A nanobody against the ribonuclease VapC

The target was VapC, a bacterial ribonuclease best known as the toxin of toxin–antitoxin pairs. The site was a largely helical surface, where a patch of aromatic and aliphatic side chains lay between a charged, lysine-rich loop and short stretches of strand.

Target sequence: MENRRILIDTSILIDYYRKKDKEKTLLYKLIQNYKLSISTITEFEYIVGFQNKDLDFGYSFLKFVEILDFDSNCVRVSRRIYNDLKKENKLIELPDIFIAATALSNNLKLATFNIQHFERIKELNLIKSL

Starting nanobody: QVQLQESGGGLEQPGGSLRLSCATSGVSFNAFSIGWYRQAPGKQRELVATFFPGDSISYADFVEGRFTISRDNAKNTVYLQMNGLRPEDTAVYYCHALVKQSGTFDNTQYWGQGTQVTVSS

Residues are numbered sequentially along each chain, not by an antibody scheme. All structures and binding outcomes here were predicted by computer, and none was measured. Each mutant was compared with the reference, meaning the best design up to that point.

The first mutant, Gln109Asn in CDR3, was predicted to leave binding essentially unchanged. The glutamine had only grazed the target's Gln32, whereas the shorter asparagine made a hydrogen bond to that residue's backbone. Such a peripheral bond may gain little over one to water, and the starting design remained the reference.

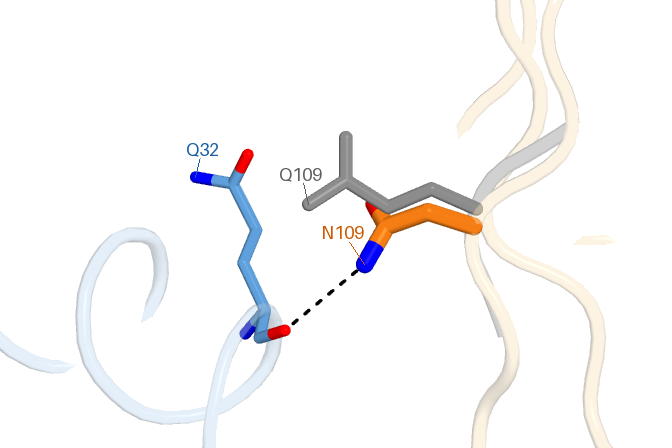
Gln109Asn beside target Gln32, with the old side chain in gray, the new one in orange and target residues in blue. The close-ups each come from a single predicted structure, whose polar contacts are dashed; the description keeps to bonds found in a majority of the models.

Phe29Asp in CDR1 was predicted to improve binding. The phenylalanine had contributed only a backbone hydrogen bond to the target's Lys63. Aspartate kept that bond and added a salt bridge to the same lysine, so the gain probably came from trading an idle ring for a complementary charge. This mutant became the reference.

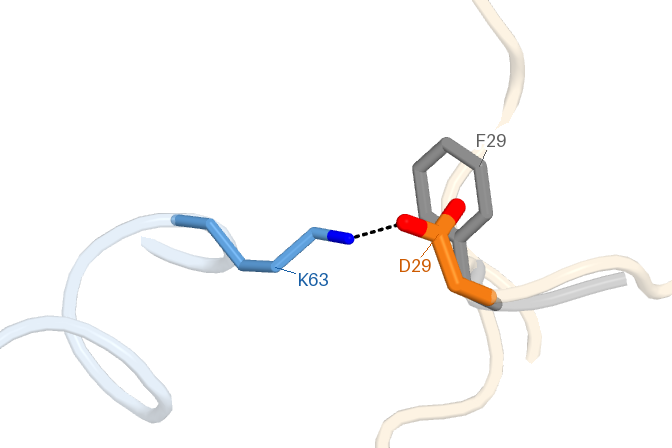
Phe29Asp with target Lys63.

Phe32Arg, also in CDR1, was predicted to impair binding severely. Phe32 had nestled among the target's Tyr16, Leu27, Tyr28, Ile31, Phe61 and Phe64, and with arginine there the nanobody could not be placed reliably. Presumably this greasy pocket offered nothing to repay the burial of a charge. Phe32 stayed.

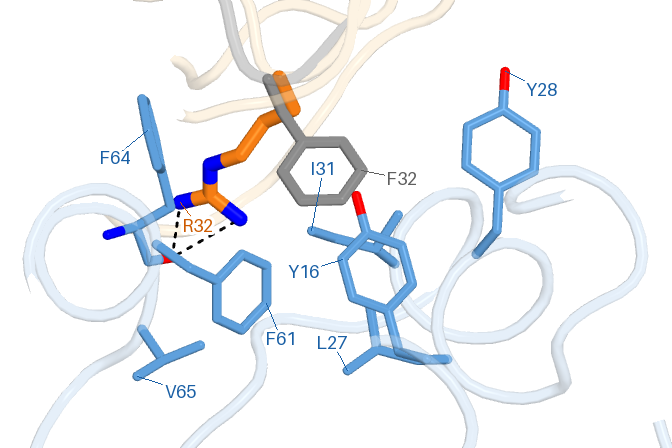
Phe32Arg with target Tyr16, Leu27, Tyr28, Ile31, Phe61, Phe64 and Val65.

With Phe32Val, predicted binding hardly moved. Valine reached only Ile31 and Phe64 in the pocket. The nanobody's Ser33 now packed against target Tyr28 and replaced framework Tyr37 as its hydrogen-bond partner, while Asn107 lost touch with target Ile31. A small nonpolar residue seemed tolerable, perhaps helped by this rearrangement, but it did not displace the reference.

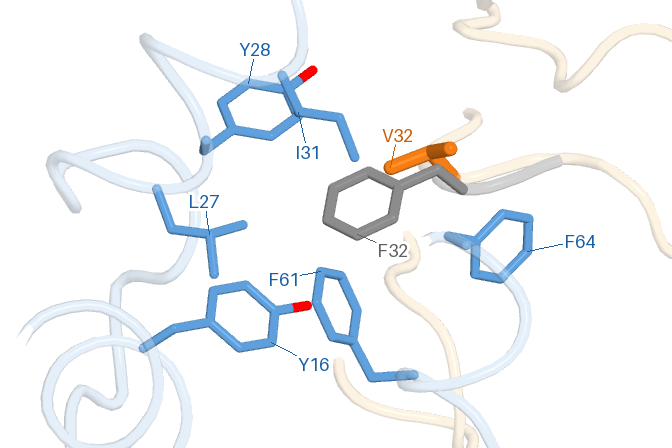
Phe32Val with target Tyr16, Leu27, Tyr28, Ile31, Phe61 and Phe64.

Asn30Phe in CDR1, combined with Leu98Val in CDR3, was predicted to impair binding. Asn30 had brushed the target's Lys63 and Phe64, and the new ring merely brushed Phe64. Valine at 98 retained leucine's packing on target Gln32 but fell short of Ile31, and the Asp29 salt bridge disappeared. Either substitution could have been responsible, and both were dropped.

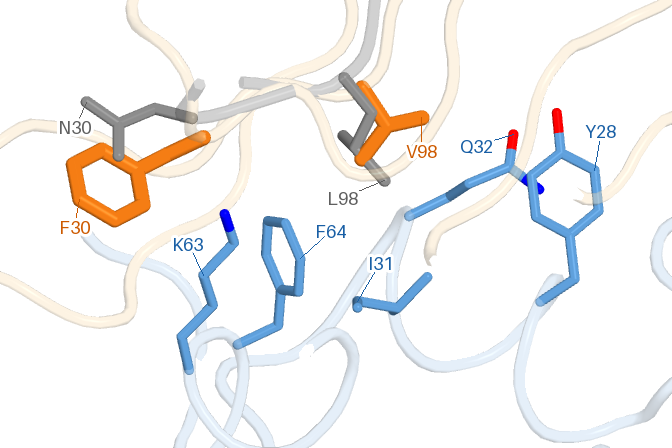
Leu98Val and Asn30Phe with target Tyr28, Ile31, Gln32, Lys63 and Phe64.

Gln109Asn, tried again with Asp29 now present, made no appreciable difference to predicted binding. This time asparagine, like glutamine, only skimmed the target's Gln32, suggesting that the earlier hydrogen bond was marginal. Gln109 was retained.

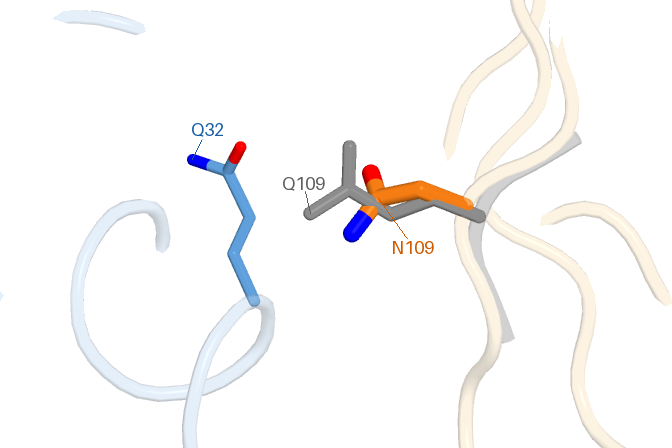
Gln109Asn with target Gln32.

The CDR3 pair His96Leu and Lys100Glu was predicted to impair binding. Histidine had made glancing contact with the target's Tyr28, and leucine found no stable partner. Lys100 had lain against target Lys63 and Phe64, but glutamate kept only Phe64, forming no salt bridge despite its opposite charge to Lys63. The nanobody's Thr104 gained a backbone hydrogen bond to target Lys35. The pair was discarded, with the blame impossible to divide.

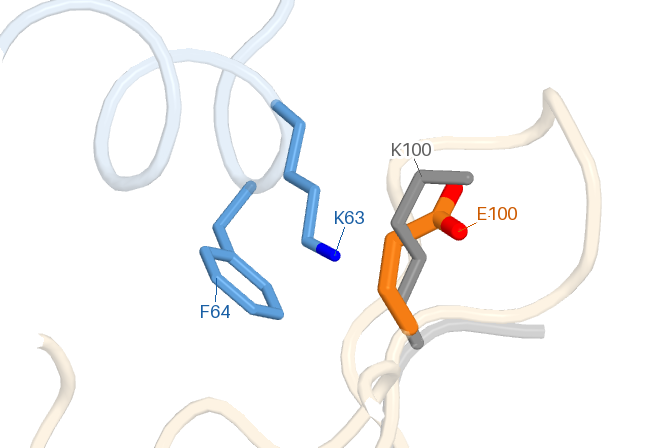
Lys100Glu with target Lys63 and Phe64.

For Phe32Tyr, the prediction was a large impairment of binding. Tyrosine kept phenylalanine's packing partners except Leu27, and even made a hydrogen bond to the target's Tyr16, so the contacts alone did not explain the size of the loss. Possibly the hydroxyl was costly to strip of water and accommodate in so nonpolar a pocket. The reference was unchanged.

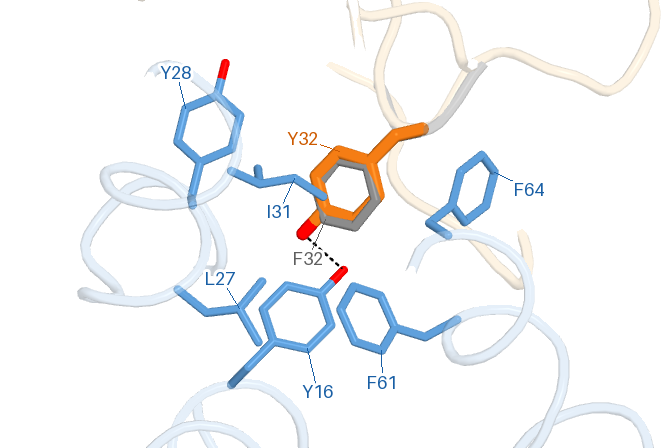
Phe32Tyr with target Tyr16, Leu27, Tyr28, Ile31, Phe61 and Phe64.

Lys100Met on its own was predicted to be neutral for binding. Methionine rested on the target's Lys63 and Phe64 just as lysine had, and the nanobody's Asn107 picked up a backbone hydrogen bond to target Asn3. This suggested that the long nonpolar stem mattered more here than the positive charge. Lys100 stayed.

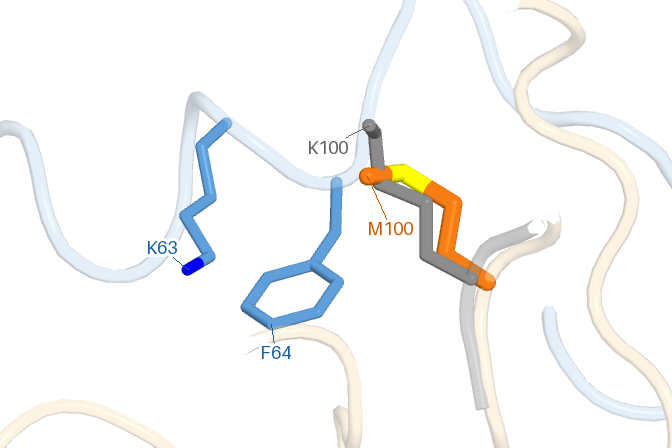
Lys100Met with target Lys63 and Phe64.

Further along CDR3, Phe105Leu was predicted to impair binding. Leucine touched the same target residues as the ring, Lys35, Val65 and Glu66, and Lys100 gained a hydrogen bond to the backbone of target Lys63. No lost partner accounted for the result, although a branched side chain may cover this surface less well than a flat one. Phe105 was kept.

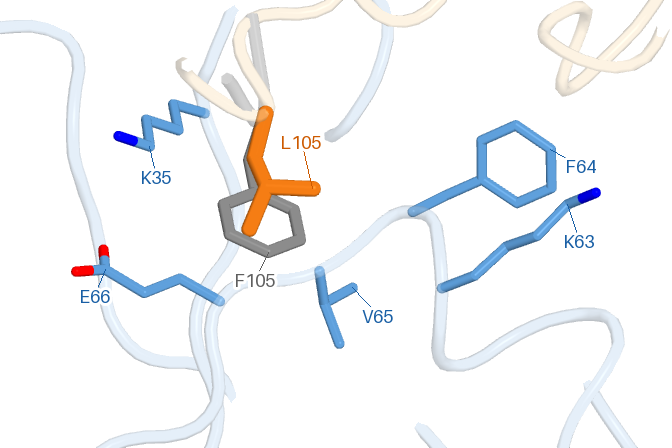
Phe105Leu with target Lys35, Lys63, Phe64, Val65 and Glu66.

In CDR2, Ser56Tyr was predicted to improve binding. Serine had scarcely reached the target's Lys22. Tyrosine packed against both Lys20 and Lys22 and made a hydrogen bond to the Lys20 backbone. Lysine's methylene groups make a good bed for an aromatic ring, which probably explained the gain. This mutant, carrying Asp29 and Tyr56, became the reference.

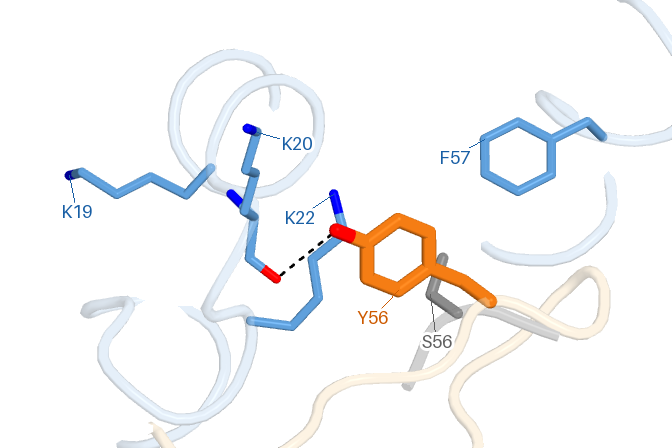
Ser56Tyr with target Lys19, Lys20, Lys22 and Phe57.

Predicted binding held roughly steady with Phe105Tyr. The ring still lay on the target's Phe64, Val65 and Glu66, though no longer on Lys35. That lysine formed a salt bridge with the nanobody's Asp106, and Gln109 made a hydrogen bond to target Gln32. A hydroxyl seemed acceptable here, unlike at position 32, but gave no reason to replace Phe105.

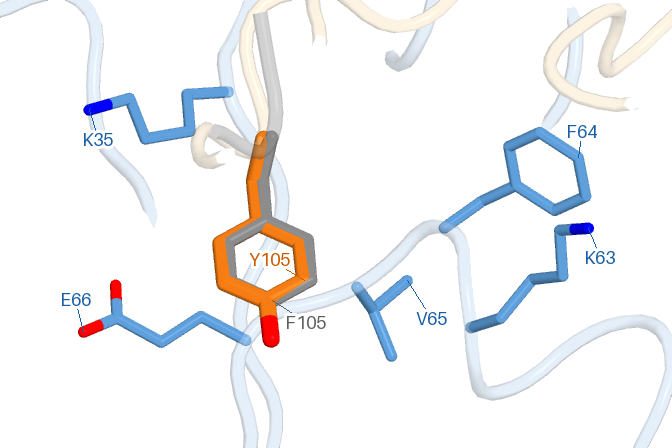
Phe105Tyr with target Lys35, Lys63, Phe64, Val65 and Glu66.

Phe32Trp was predicted to impair binding. The indole met all of phenylalanine's partners in this reference and reached target Leu27 too. Ser33 again took over target Tyr28 from Tyr37, and Asp106 paired with target Lys35, but the nanobody's Gly54 lost its backbone hydrogen bond to target Ser60. The larger ring may have overfilled the pocket and nudged CDR2, and it was not adopted.

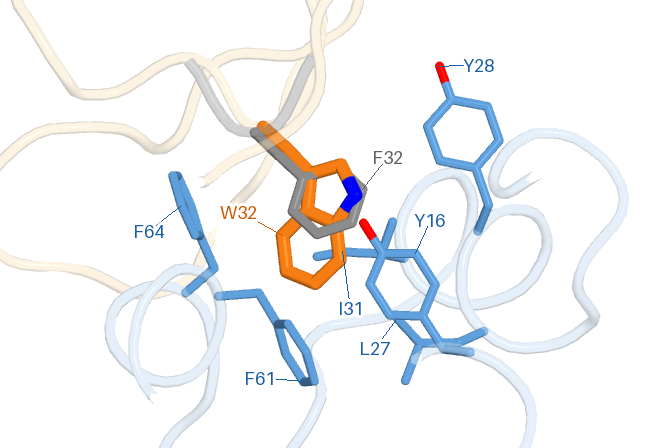
Phe32Trp with target Tyr16, Leu27, Tyr28, Ile31, Phe61 and Phe64.

Tyr56Ala was predicted to impair binding. Alanine gave up tyrosine's packing and hydrogen bond on the lysine-rich loop, leaving a faint contact with target Lys22. The bond from Gly54 to target Ser60 also went, although Phe32 gained contact with target Leu27. As with serine, a small side chain appeared unable to engage the loop, so Tyr56 stayed.

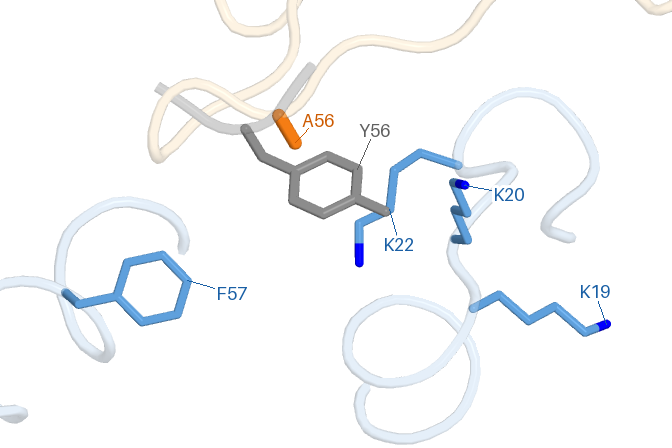
Tyr56Ala with target Lys19, Lys20, Lys22 and Phe57.

Phe105Ser came with a predicted impairment of binding. Serine still touched the target's Val65 and Glu66 and made a hydrogen bond to the Glu66 backbone, but lost Lys35 and Phe64. Asp106 packed and paired with target Lys35, and Asn107 bonded to the backbone of target Phe64, while the Gly54 bond was lost. These mostly polar gains apparently could not replace an aromatic ring, consistent with the leucine and tyrosine results. The reference stood.

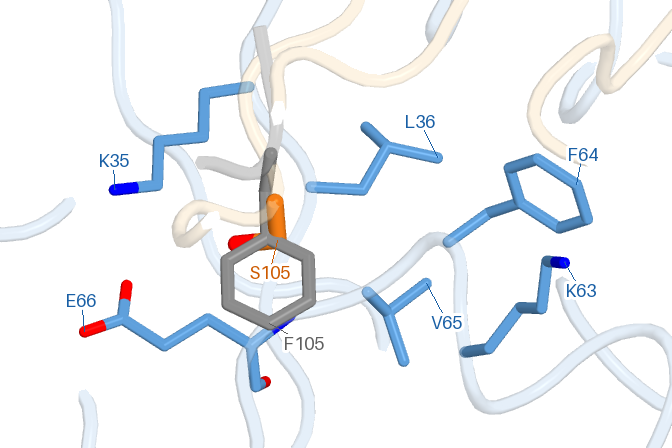
Phe105Ser with target Lys35, Leu36, Lys63, Phe64, Val65 and Glu66.

Together, Ser58Asn in CDR2 and Asn107His in CDR3 were predicted to improve binding. Ser58 had made hydrogen bonds to the target's Glu23 and the Lys20 backbone. Asparagine instead packed against and bonded to Asp21, and also bonded to the backbone of Lys22 and Glu23, a natural role for an amide that both donates and accepts. At 107, histidine kept the packing on target Ile31 and added Phe64. Target Tyr28 exchanged its bond with Tyr37 for one with Ser33, and gained packing from Ser33 and Leu98. Neither substitution was tested alone, so the credit belonged to the pair, and both were kept.

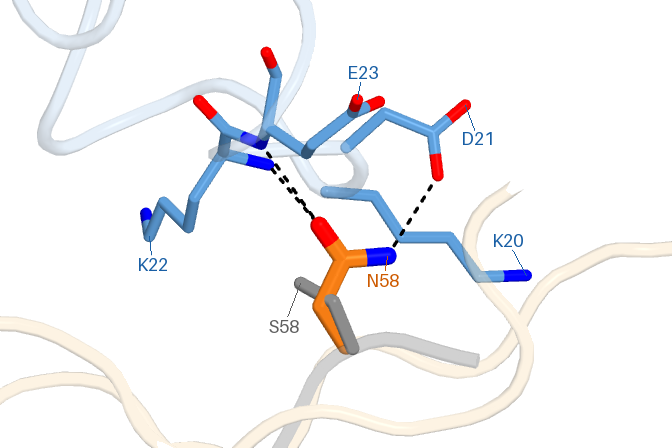
Ser58Asn with target Lys20, Asp21, Lys22 and Glu23.

That mutant was the best design overall, carrying Phe29Asp, Ser56Tyr, Ser58Asn and Asn107His. It was predicted to bind far better than the starting nanobody, and its interface was modelled with confidence.

Final nanobody: QVQLQESGGGLEQPGGSLRLSCATSGVSDNAFSIGWYRQAPGKQRELVATFFPGDYINYADFVEGRFTISRDNAKNTVYLQMNGLRPEDTAVYYCHALVKQSGTFDHTQYWGQGTQVTVSS

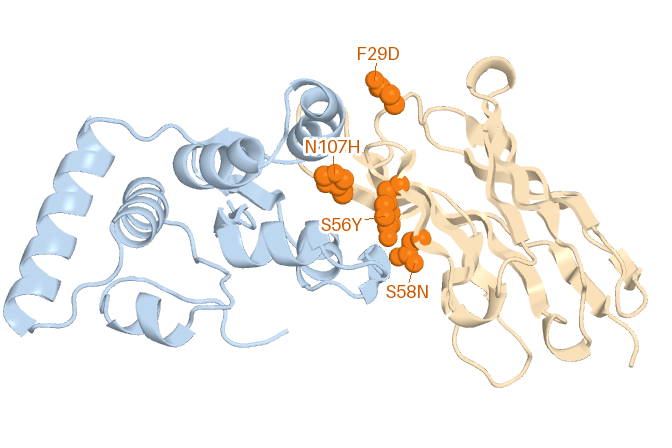
The final complex, with the target in pale blue, the nanobody in pale orange and side chains that differ from the start as orange spheres.

The predictions favored a nonpolar anchor at nanobody position 32, in the pocket formed by the target's Tyr16, Tyr28, Ile31, Phe61 and Phe64. Phenylalanine suited it and valine was tolerated, but tryptophan, and especially tyrosine and arginine, were choices to avoid. Phe52, Pro53 and Leu98 supplied surrounding packing, and position 100 accepted lysine or methionine against target Phe64. Position 105 favored phenylalanine or tyrosine over leucine or serine along the target's Val65 and Glu66.

Around this core, the predictions favored aspartate at 29 facing target Lys63, tyrosine rather than a small residue at 56 against target Lys20 and Lys22, and Asn58 on the same loop together with His107 beside target Ile31 and Phe64. An extra hydrogen bond was not enough by itself, and the predicted gains came from better matching the edges of the site while preserving its nonpolar center.